# Nanobody variants against a Brevundimonas BamE domain protein

The target is the outer membrane protein assembly factor BamE domain-containing protein from Brevundimonas.

Target sequence: MIRLTSAAFAAALVLSGCASIGTNYNPAVLAQLTPGMTEAEVIARMGTPNSRTVLHDGTTSLMWLHSSATAFGTGGAKSAAILLDRDGRFVRVITTTETKLN

Starting nanobody, numbered sequentially along the chain: QVQLVESGGGVVQAGGSLRLSCAASGSTSRINAMAWYRQAPGNVRRLVAAINVAGGFTNYEDSVRGRFTISRDNAENTVSLQMNSLKPEDTAIYYCNVYTLSANGFGGEDSWGQGTQVTVSS

The two are predicted to dock like this:
């Protein structure tokens, strides 16, 4: 298991009165993703991923990250990563996260 | 954990039909999708058909589209594959697969059956 360091994400956040970063995907859509969906079908439902990584075994990981904040300290962050097989078809959700600031 | 029991495999002549069935038991409440994969000798395991539990969406490998039908039974823990107009190239070990989503946000897990042999003779 490769650990990601927190330092890699620090430069991506910009705060102003109301600010957001990344693709604001609908988390409910993750349950609708079905093995065998093409990458294009996944993107049509999830929106453009923030990153796309081809792994050593020829599989592909897609990741969405969305964060938002207001001047009053409210907002949140969410992320999702999914796996595509060597033919570019959905296999599974790898992980999800969600954090809210009230 | 989810346990899977496949049935319905066998030997059939080209043009014939078979119906595979897979019953899931155990921790079934978070099942998200059920699927059939197959592996012919010398080949990698590949998706044949899948069905999403929440929306009922289905996907099929191109070579079986129109001939095979995936469905869930009344209990929602049994998935079937109706295989019509069988061809010798459909010969393979067929595996039942269940994909569950974790409630704690750590993604999904697969469970696999042991496989059932389908042989289509010419």
């Amino acid at each position: 298991m490769i650990r990601l360091t927190s330092a890699a994400f620090a430069a991506a956040l910009v705060l102003s009165g109301c600010a957001s970063i990344g693709t604001n995907y609908n988390p409910a859509v993750l349950a609708q993703l079905t093995p065998g969906m093409t990458e294009a079908e996944v993107i049509a439902r999830m929106g453009t991923p923030n990153s796309r990584t081809v792994l050593h075994d020829g599989t592909t990981s897609l990741m969405w990250l969305h964060s938002s904040a207001t001047a009053f300290g409210t907002g949140g962050a969410k992320s999702a990563a999914i796996l595509l097989d060597r033919d570019g078809r959905f296999v599974r959700v790898i992980t999800t996260t969600e954090t809210k600031l009230n | 954990q989810v346990q899977l029991v496949e049935s319905g495999g066998g030997v059939v002549q080209a043009g014939g039909s078979l119906r595979l069935s897979c019953a899931a038991s155990g921790s079934t409440s978070r099942i998200n999708a059920m699927a059939w994969y197959r592996q012919a000798p010398g080949n990698v395991r590949r998706l044949v058909a899948a069905i999403n539990v929440a929306g009922g969406f289905t996907n099929y490998e191109d070579s079986v589209r129109g001939r095979f039908t995936i469905s869930r039974d009344n209990a929602e823990n049994t998935v079937s594959l109706q295989m019509n107009s069988l061809k010798p190239e459909d010969t393979a070990i067929y595996y039942c697969n269940v994909y569950t989503l974790s409630a704690n946000g750590f993604g999904g897990e697969d469970s696999w059956g042991q496989g059932t042999q389908v042989t289509v003779s010419s």

All structures and binding effects here are computed predictions, not measurements.

1. Relative to the parent (the best design so far, here the starting nanobody), would I51L with N59S be expected to raise or lower binding? Lower it sharply, most likely, so the parent stays. In CDR2, N59 hydrogen-bonds to the backbone of target P35 and rests on target G36, while I51 only grazes target T34. The variant has no reliable pose. Serine may be too short to keep the bond, though I51L could also be responsible.

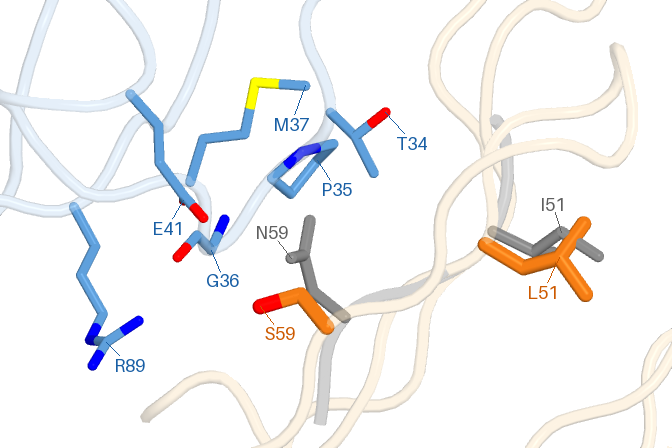
N59S and I51L near target T34, P35 and G36, with old side chains gray, new ones orange and target residues blue. Here and below, any dashes link polar atoms that lie close in one sampled model; some don't hold up in repeat predictions, and the text doesn't count them.

2. Does G105S with D110T leave predicted binding unchanged? No, it falls steeply, and the pair is dropped. In CDR3, the G105 backbone hydrogen-bonds to target T95 and T96, and D110 forms a salt bridge with target R92. The model cannot place this variant with confidence. Threonine lacks the charge for that bridge and serine restricts the backbone more than glycine, but their effects cannot be separated.

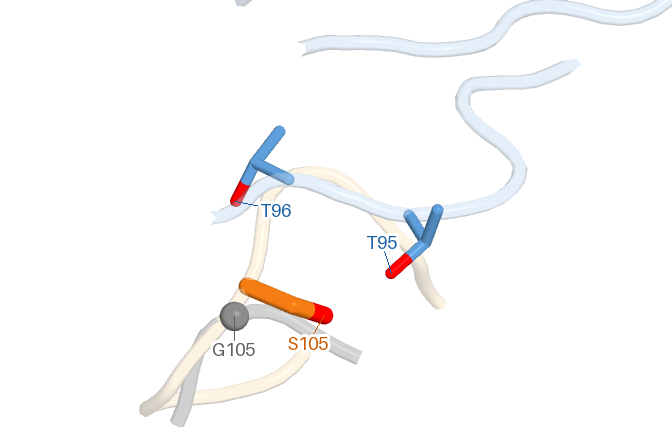
G105S, overlaid on the parent's pose, beside target T95 and T96.

3. Is the variant with F57L, Y99V and G107R predicted to outperform the parent? No, it is on par and is not kept. Y99 in CDR3 lies against target F90 and R92 and hydrogen-bonds to the backbone of target V93; valine meets target P35 instead. The backbone bond from binder G108 to target V93 also disappears, while positions 57 and 107 stay peripheral. The tyrosine appears dispensable, at least in this combination.

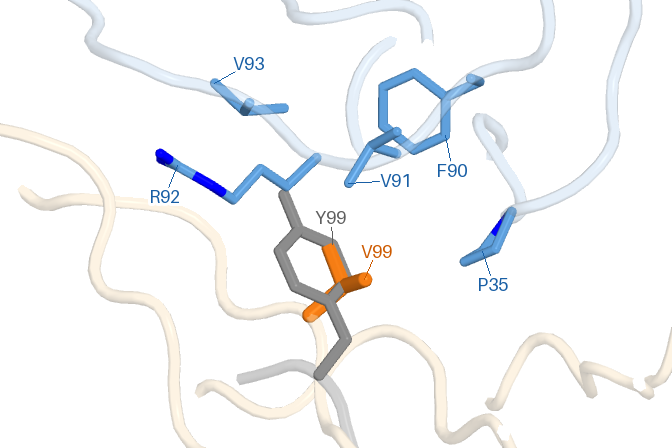
Y99V among target P35, F90, R92 and V93.

4. Does combining N59L, G108M and E109Y raise, lower or preserve modelled binding? It lowers it greatly, leaving no dependable pose, and the parent stands. Leucine cannot make the side-chain hydrogen bond from N59 to target P35. Methionine adds bulk where the G108 backbone pairs with target V93, and E109 has no lasting target contact to lose. Either of the first two replacements is a plausible cause.

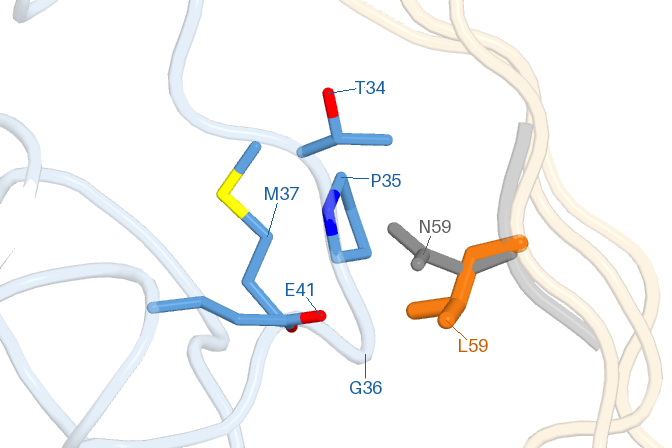
N59L, overlaid on the parent's pose, near target P35 and G36.

5. Would F57M with D110Q be expected to make the nanobody stick better? Yes, predicted binding improves, and this variant becomes the parent. F57 only brushes target T34, whereas the flexible methionine settles against target M37. Q110 gives up the salt bridge but still lies against target R92, which gains a hydrogen bond from the binder's G108 backbone. These gains may outweigh two costs: binder N52 loses its bond to target A31, and framework R46 comes near the like-charged target R86.

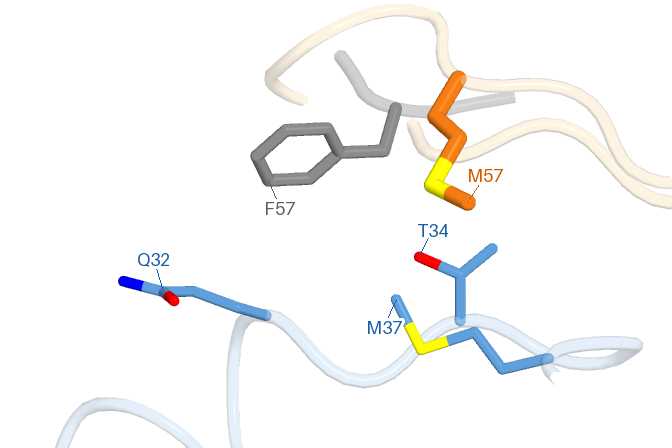
F57M beside target T34 and M37.

6. Would F106I with G107L be expected to raise or lower binding relative to the new parent? Lower it, most likely, so neither is carried forward. F106 in CDR3 rests on target T96, but isoleucine contacts target L30 instead. L107 presses on target T95, which glycine only skims. The shifted contacts suggest that the loop sits differently, and that added hydrophobic contact does not repay the change.

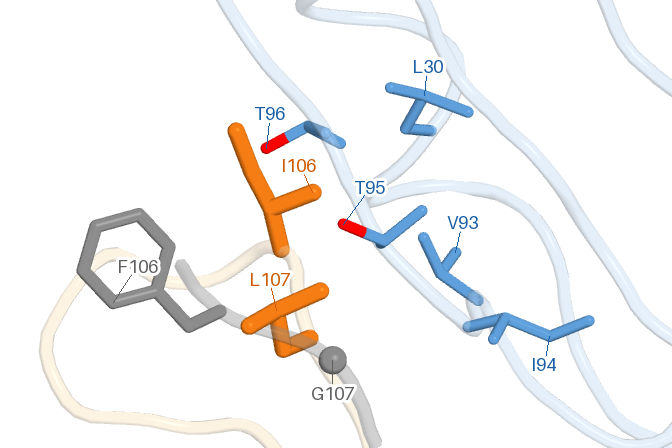
F106I and G107L near target L30, T95 and T96, with the parent overlaid on the new pose.

7. Is modelled binding unchanged by N32V with F106L? No, it drops a long way, and the variant is set aside with no credible pose. N32 in CDR1 hydrogen-bonds to the backbone of target A31, which valine's side chain cannot do. Leucine also removes the aromatic ring that lies on target T96. Either loss may matter.

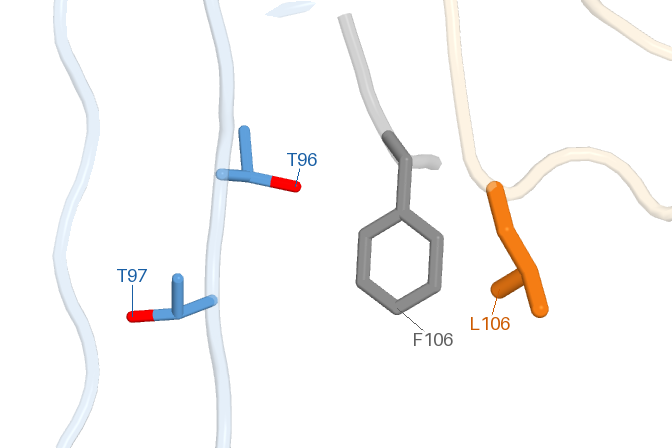
F106L, overlaid on the parent's pose, by target T96 and T97.

8. Does the variant with Y99F and G108L outperform the parent in the predictions? No, it does far worse and is discarded, its pose uncertain. Phenylalanine keeps the ring that meets target P35, F90 and R92 but lacks the hydroxyl that bonds to target V93. Since variant 3 tolerates losing that hydroxyl, suspicion leans toward L108, which may crowd a spot where the binder backbone bonds to target R92 and V93.

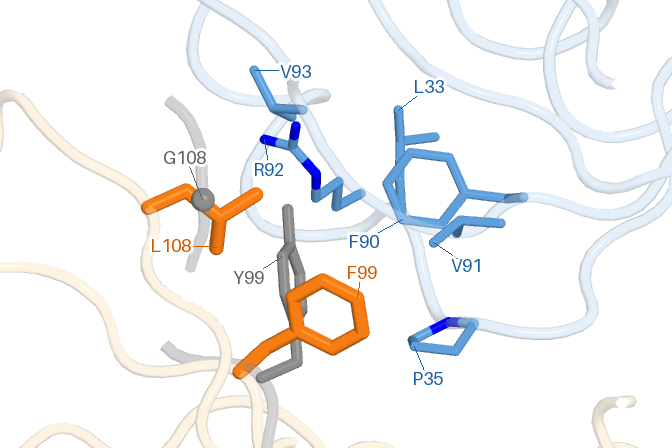
Y99F and G108L, overlaid on the parent's pose, near target F90, R92 and V93.

9. Does Y99T alone raise, lower or preserve predicted binding? It raises it, and T99 is carried forward. Of the tyrosine's contacts, threonine keeps only the one with target R92. Elsewhere, binder N52 trades a hydrogen bond to target T34 for one to target A31 and leans on target Q32. Binder N32 goes from bonding with target A31 to resting on it, and the like-charge approach of binder R46 to target R86 disappears. The smaller side chain may let the whole face settle better.

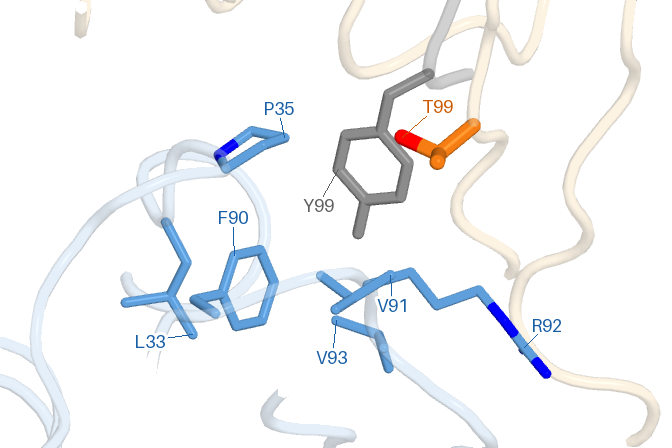
Y99T near target P35, F90, R92 and V93.

10. Are A33N and G55T together expected to tighten the hold on the target? Yes, the prediction improves, and both join the parent. N33 in CDR1 keeps alanine's contact with target P35 and adds a hydrogen bond to the backbone of target L33. T55 in CDR2 reaches target Q32, where glycine has no steady partner, and binder N32 regains its bond to target A31. Small polar side chains seem to suit this exposed backbone, though neither replacement can claim the gain alone.

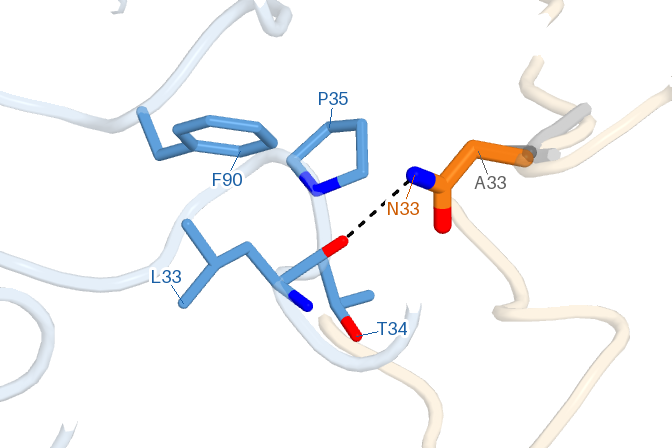
A33N beside target L33, T34 and P35.

11. Would N52L, N59L and G105T together be expected to raise or lower binding? Lower it drastically, most likely, so the parent remains. N52 in CDR2 now hydrogen-bonds to the backbone of target A31 and L33, and N59 to that of target P35. Leucines are similar in size but can make none of these bonds. Threonine also adds a branch where the G105 backbone bonds to target T96. No trustworthy pose emerges to tell these effects apart.

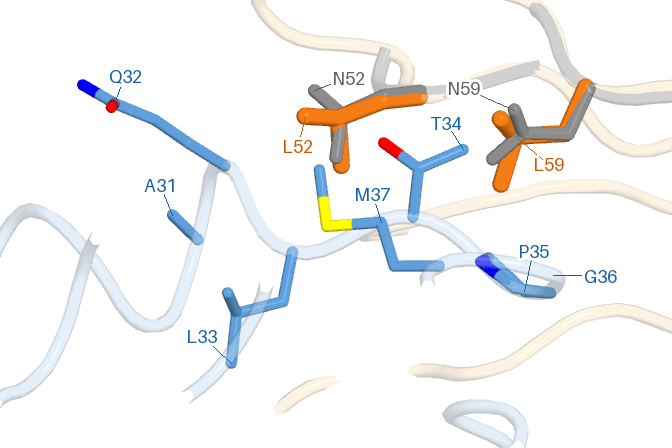
N52L and N59L, overlaid on the parent's pose, along target A31 to G36.

12. Does N32D with F106W leave expected binding unchanged? Yes, about unchanged, and the pair is not adopted. Aspartate loses the hydrogen bond from N32 to target A31 and keeps only a faint contact. Tryptophan grazes target T95 and T96, without the backbone bond that F106 makes to target T96. The contacts do not explain why these losses cost so little.

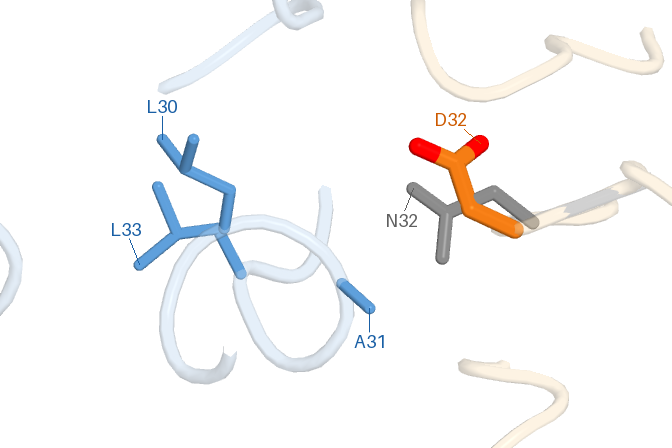
N32D near target L30, A31 and L33.

13. Is the variant with N33S and M57D predicted to beat the parent? No, the two are level, and the parent is retained. Serine still rests on target P35 but loses the hydrogen bond to target L33. Aspartate gives up methionine's contact with target M37 and just brushes target T34. Neither lost contact seems essential here.

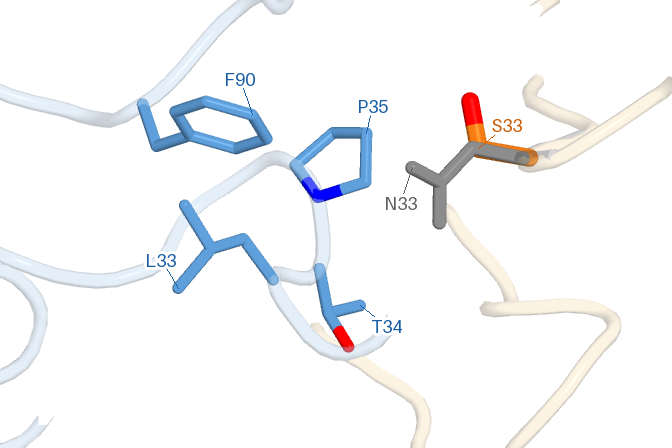
N33S beside target L33, T34 and P35.

14. Does M57F with Q110D raise, lower or preserve computed binding? It roughly preserves it, so the parent stays. F57 lies against target T34 and M37, D110 restores the salt bridge with target R92, and binder N104 gains a hydrogen bond to the backbone of target E98. This reverses the replacements of variant 5 without evident cost, suggesting that their benefit depends on the surrounding residues.

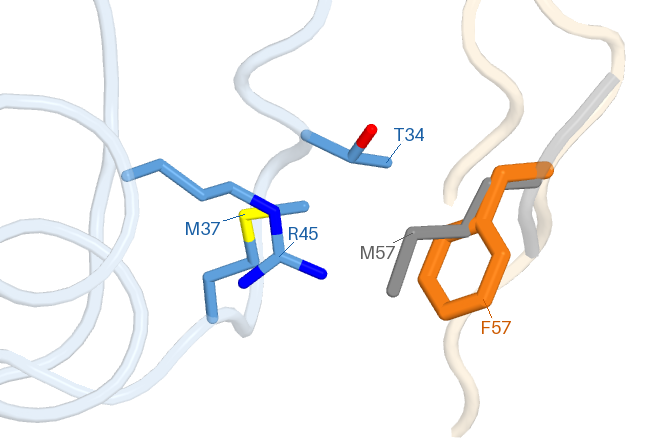
M57F next to target T34 and M37.

15. Should M57D, A103P and G108N together make the binder stick better, according to the model? Yes, predicted binding improves, and all three are carried forward. D57 again gives up the contact with target M37, and N108 keeps glycine's backbone bond to target R92. P103 lightly touches target T96 and E98, which alanine does not steadily reach. Binder S102 gains a backbone bond to target T96, while binder N32 packs less against target A31. Proline may steady CDR3 along this strand, but no replacement is tested alone.

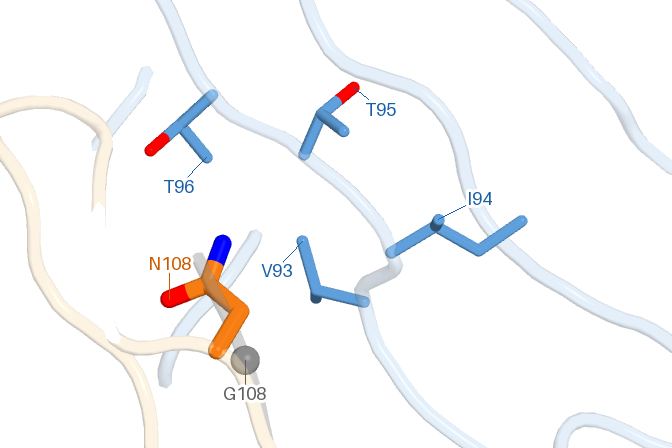
G108N alongside target V93, I94, T95 and T96.

16. Would N32E with N33G be expected to raise or lower binding? Lower it severely, most likely; the variant lacks a convincing pose and is dropped. The two asparagines hydrogen-bond to the backbone of target A31 and L33. Each bond is lost harmlessly in variant 12 or 13, so the trouble may be losing both, glutamate's extra length, or glycine leaving no side chain against target P35.

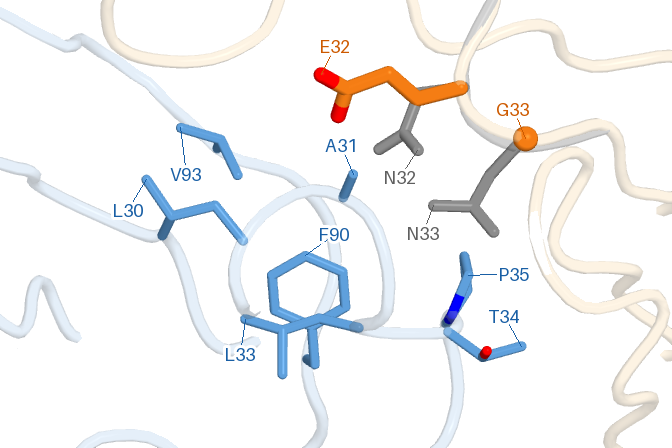
N32E and N33G, overlaid on the parent's pose, near target A31, L33 and P35.

17. Does predicted binding stay the same with N52L and N59V? No, it falls heavily, and the parent stands. The amides that hydrogen-bond to the backbone of target A31, L33 and P35 become hydrocarbon side chains, and the model finds no secure placement. As in variant 11, covering polar backbone groups without offering them partners is a likely penalty.

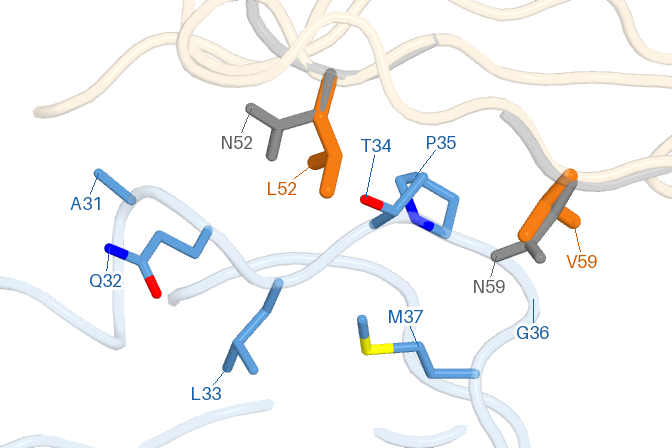
N52L and N59V, overlaid on the parent's pose, along target A31 to G36.

18. Is the variant with N52D and T55I expected to outperform the parent? No, it falls far short, has no settled pose and is not kept. Aspartate has the shape of N52 but cannot donate hydrogen bonds to the backbone carbonyls of target A31 and L33, and its charge may repel them. Isoleucine puts a larger, nonpolar group where T55 meets target Q32, which could contribute too.

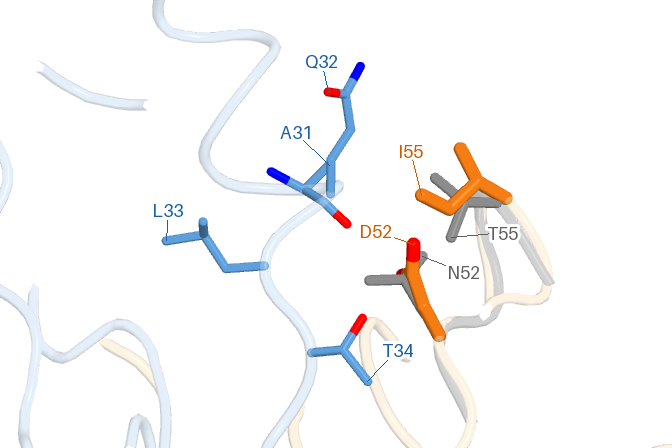
N52D and T55I, overlaid on the parent's pose, by target A31, Q32 and L33.

19. Does N104L with G105N raise, lower or preserve modelled binding? It preserves it, and the parent is kept. Position 104 stays at the fringe, grazing target T96 before and after. G105 bonds to target T96 through its backbone, whereas asparagine lies against target T95 and hydrogen-bonds to the backbone of target T96. One set of contacts appears to stand in for the other, so glycine is not obligatory here.

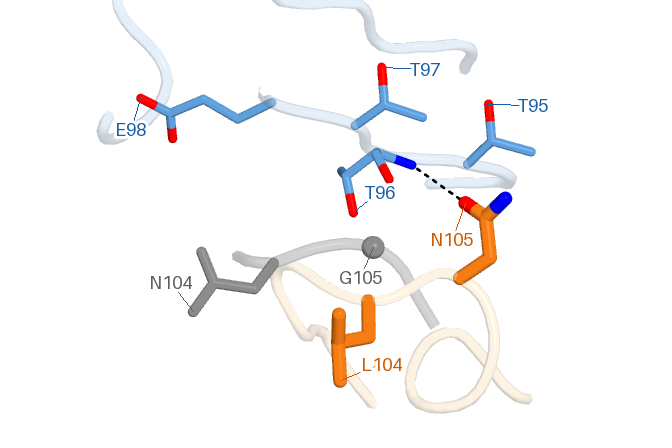
N104L and G105N beside target T95, T96 and E98.

The best design overall is variant 15, which is predicted to bind far better than the starting nanobody, with a confidently modelled interface. It carries A33N, G55T, F57D, Y99T, A103P, G108N and D110Q.

Final sequence: QVQLVESGGGVVQAGGSLRLSCAASGSTSRINNMAWYRQAPGNVRRLVAAINVATGDTNYEDSVRGRFTISRDNAENTVSLQMNSLKPEDTAIYYCNVTTLSPNGFGNEQSWGQGTQVTVSS

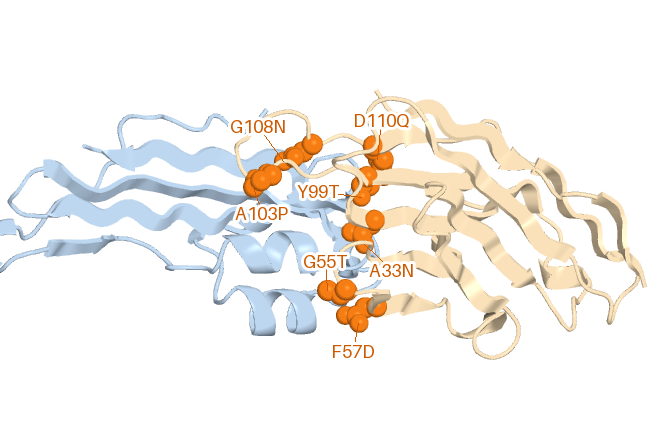
The final complex, with the target pale blue, the binder pale orange and side chains that differ from the start as orange spheres.

What does this target want from a binder? The predictions favor hydrogen-bond donors facing the target's backbone from A31 to P35, supplied by binder asparagines 32, 33, 52 and 59. N52 and N59 look most worth keeping: every variant that alters either fares far worse, although always with other replacements present. Binder N33, L47 and A50 nestle around target P35, T55 meets target Q32, and framework R46 pairs with target D87.

Along the target strand from R92 to T96, the predictions favor a small threonine at binder position 99, the hydrophobic L101 against target L30, A31 and V93, and backbone hydrogen bonds from positions 102, 105 and 108. Glycine or asparagine serves at 105 and 108, glutamine or aspartate at 110, and an aromatic residue at 106, while position 57 accepts varied chemistry.

The modelled results argue against nonpolar replacements for the interface asparagines, aspartate at 52, serine or threonine at 105, and leucine or methionine at 108, though each of these warnings comes from combined replacements.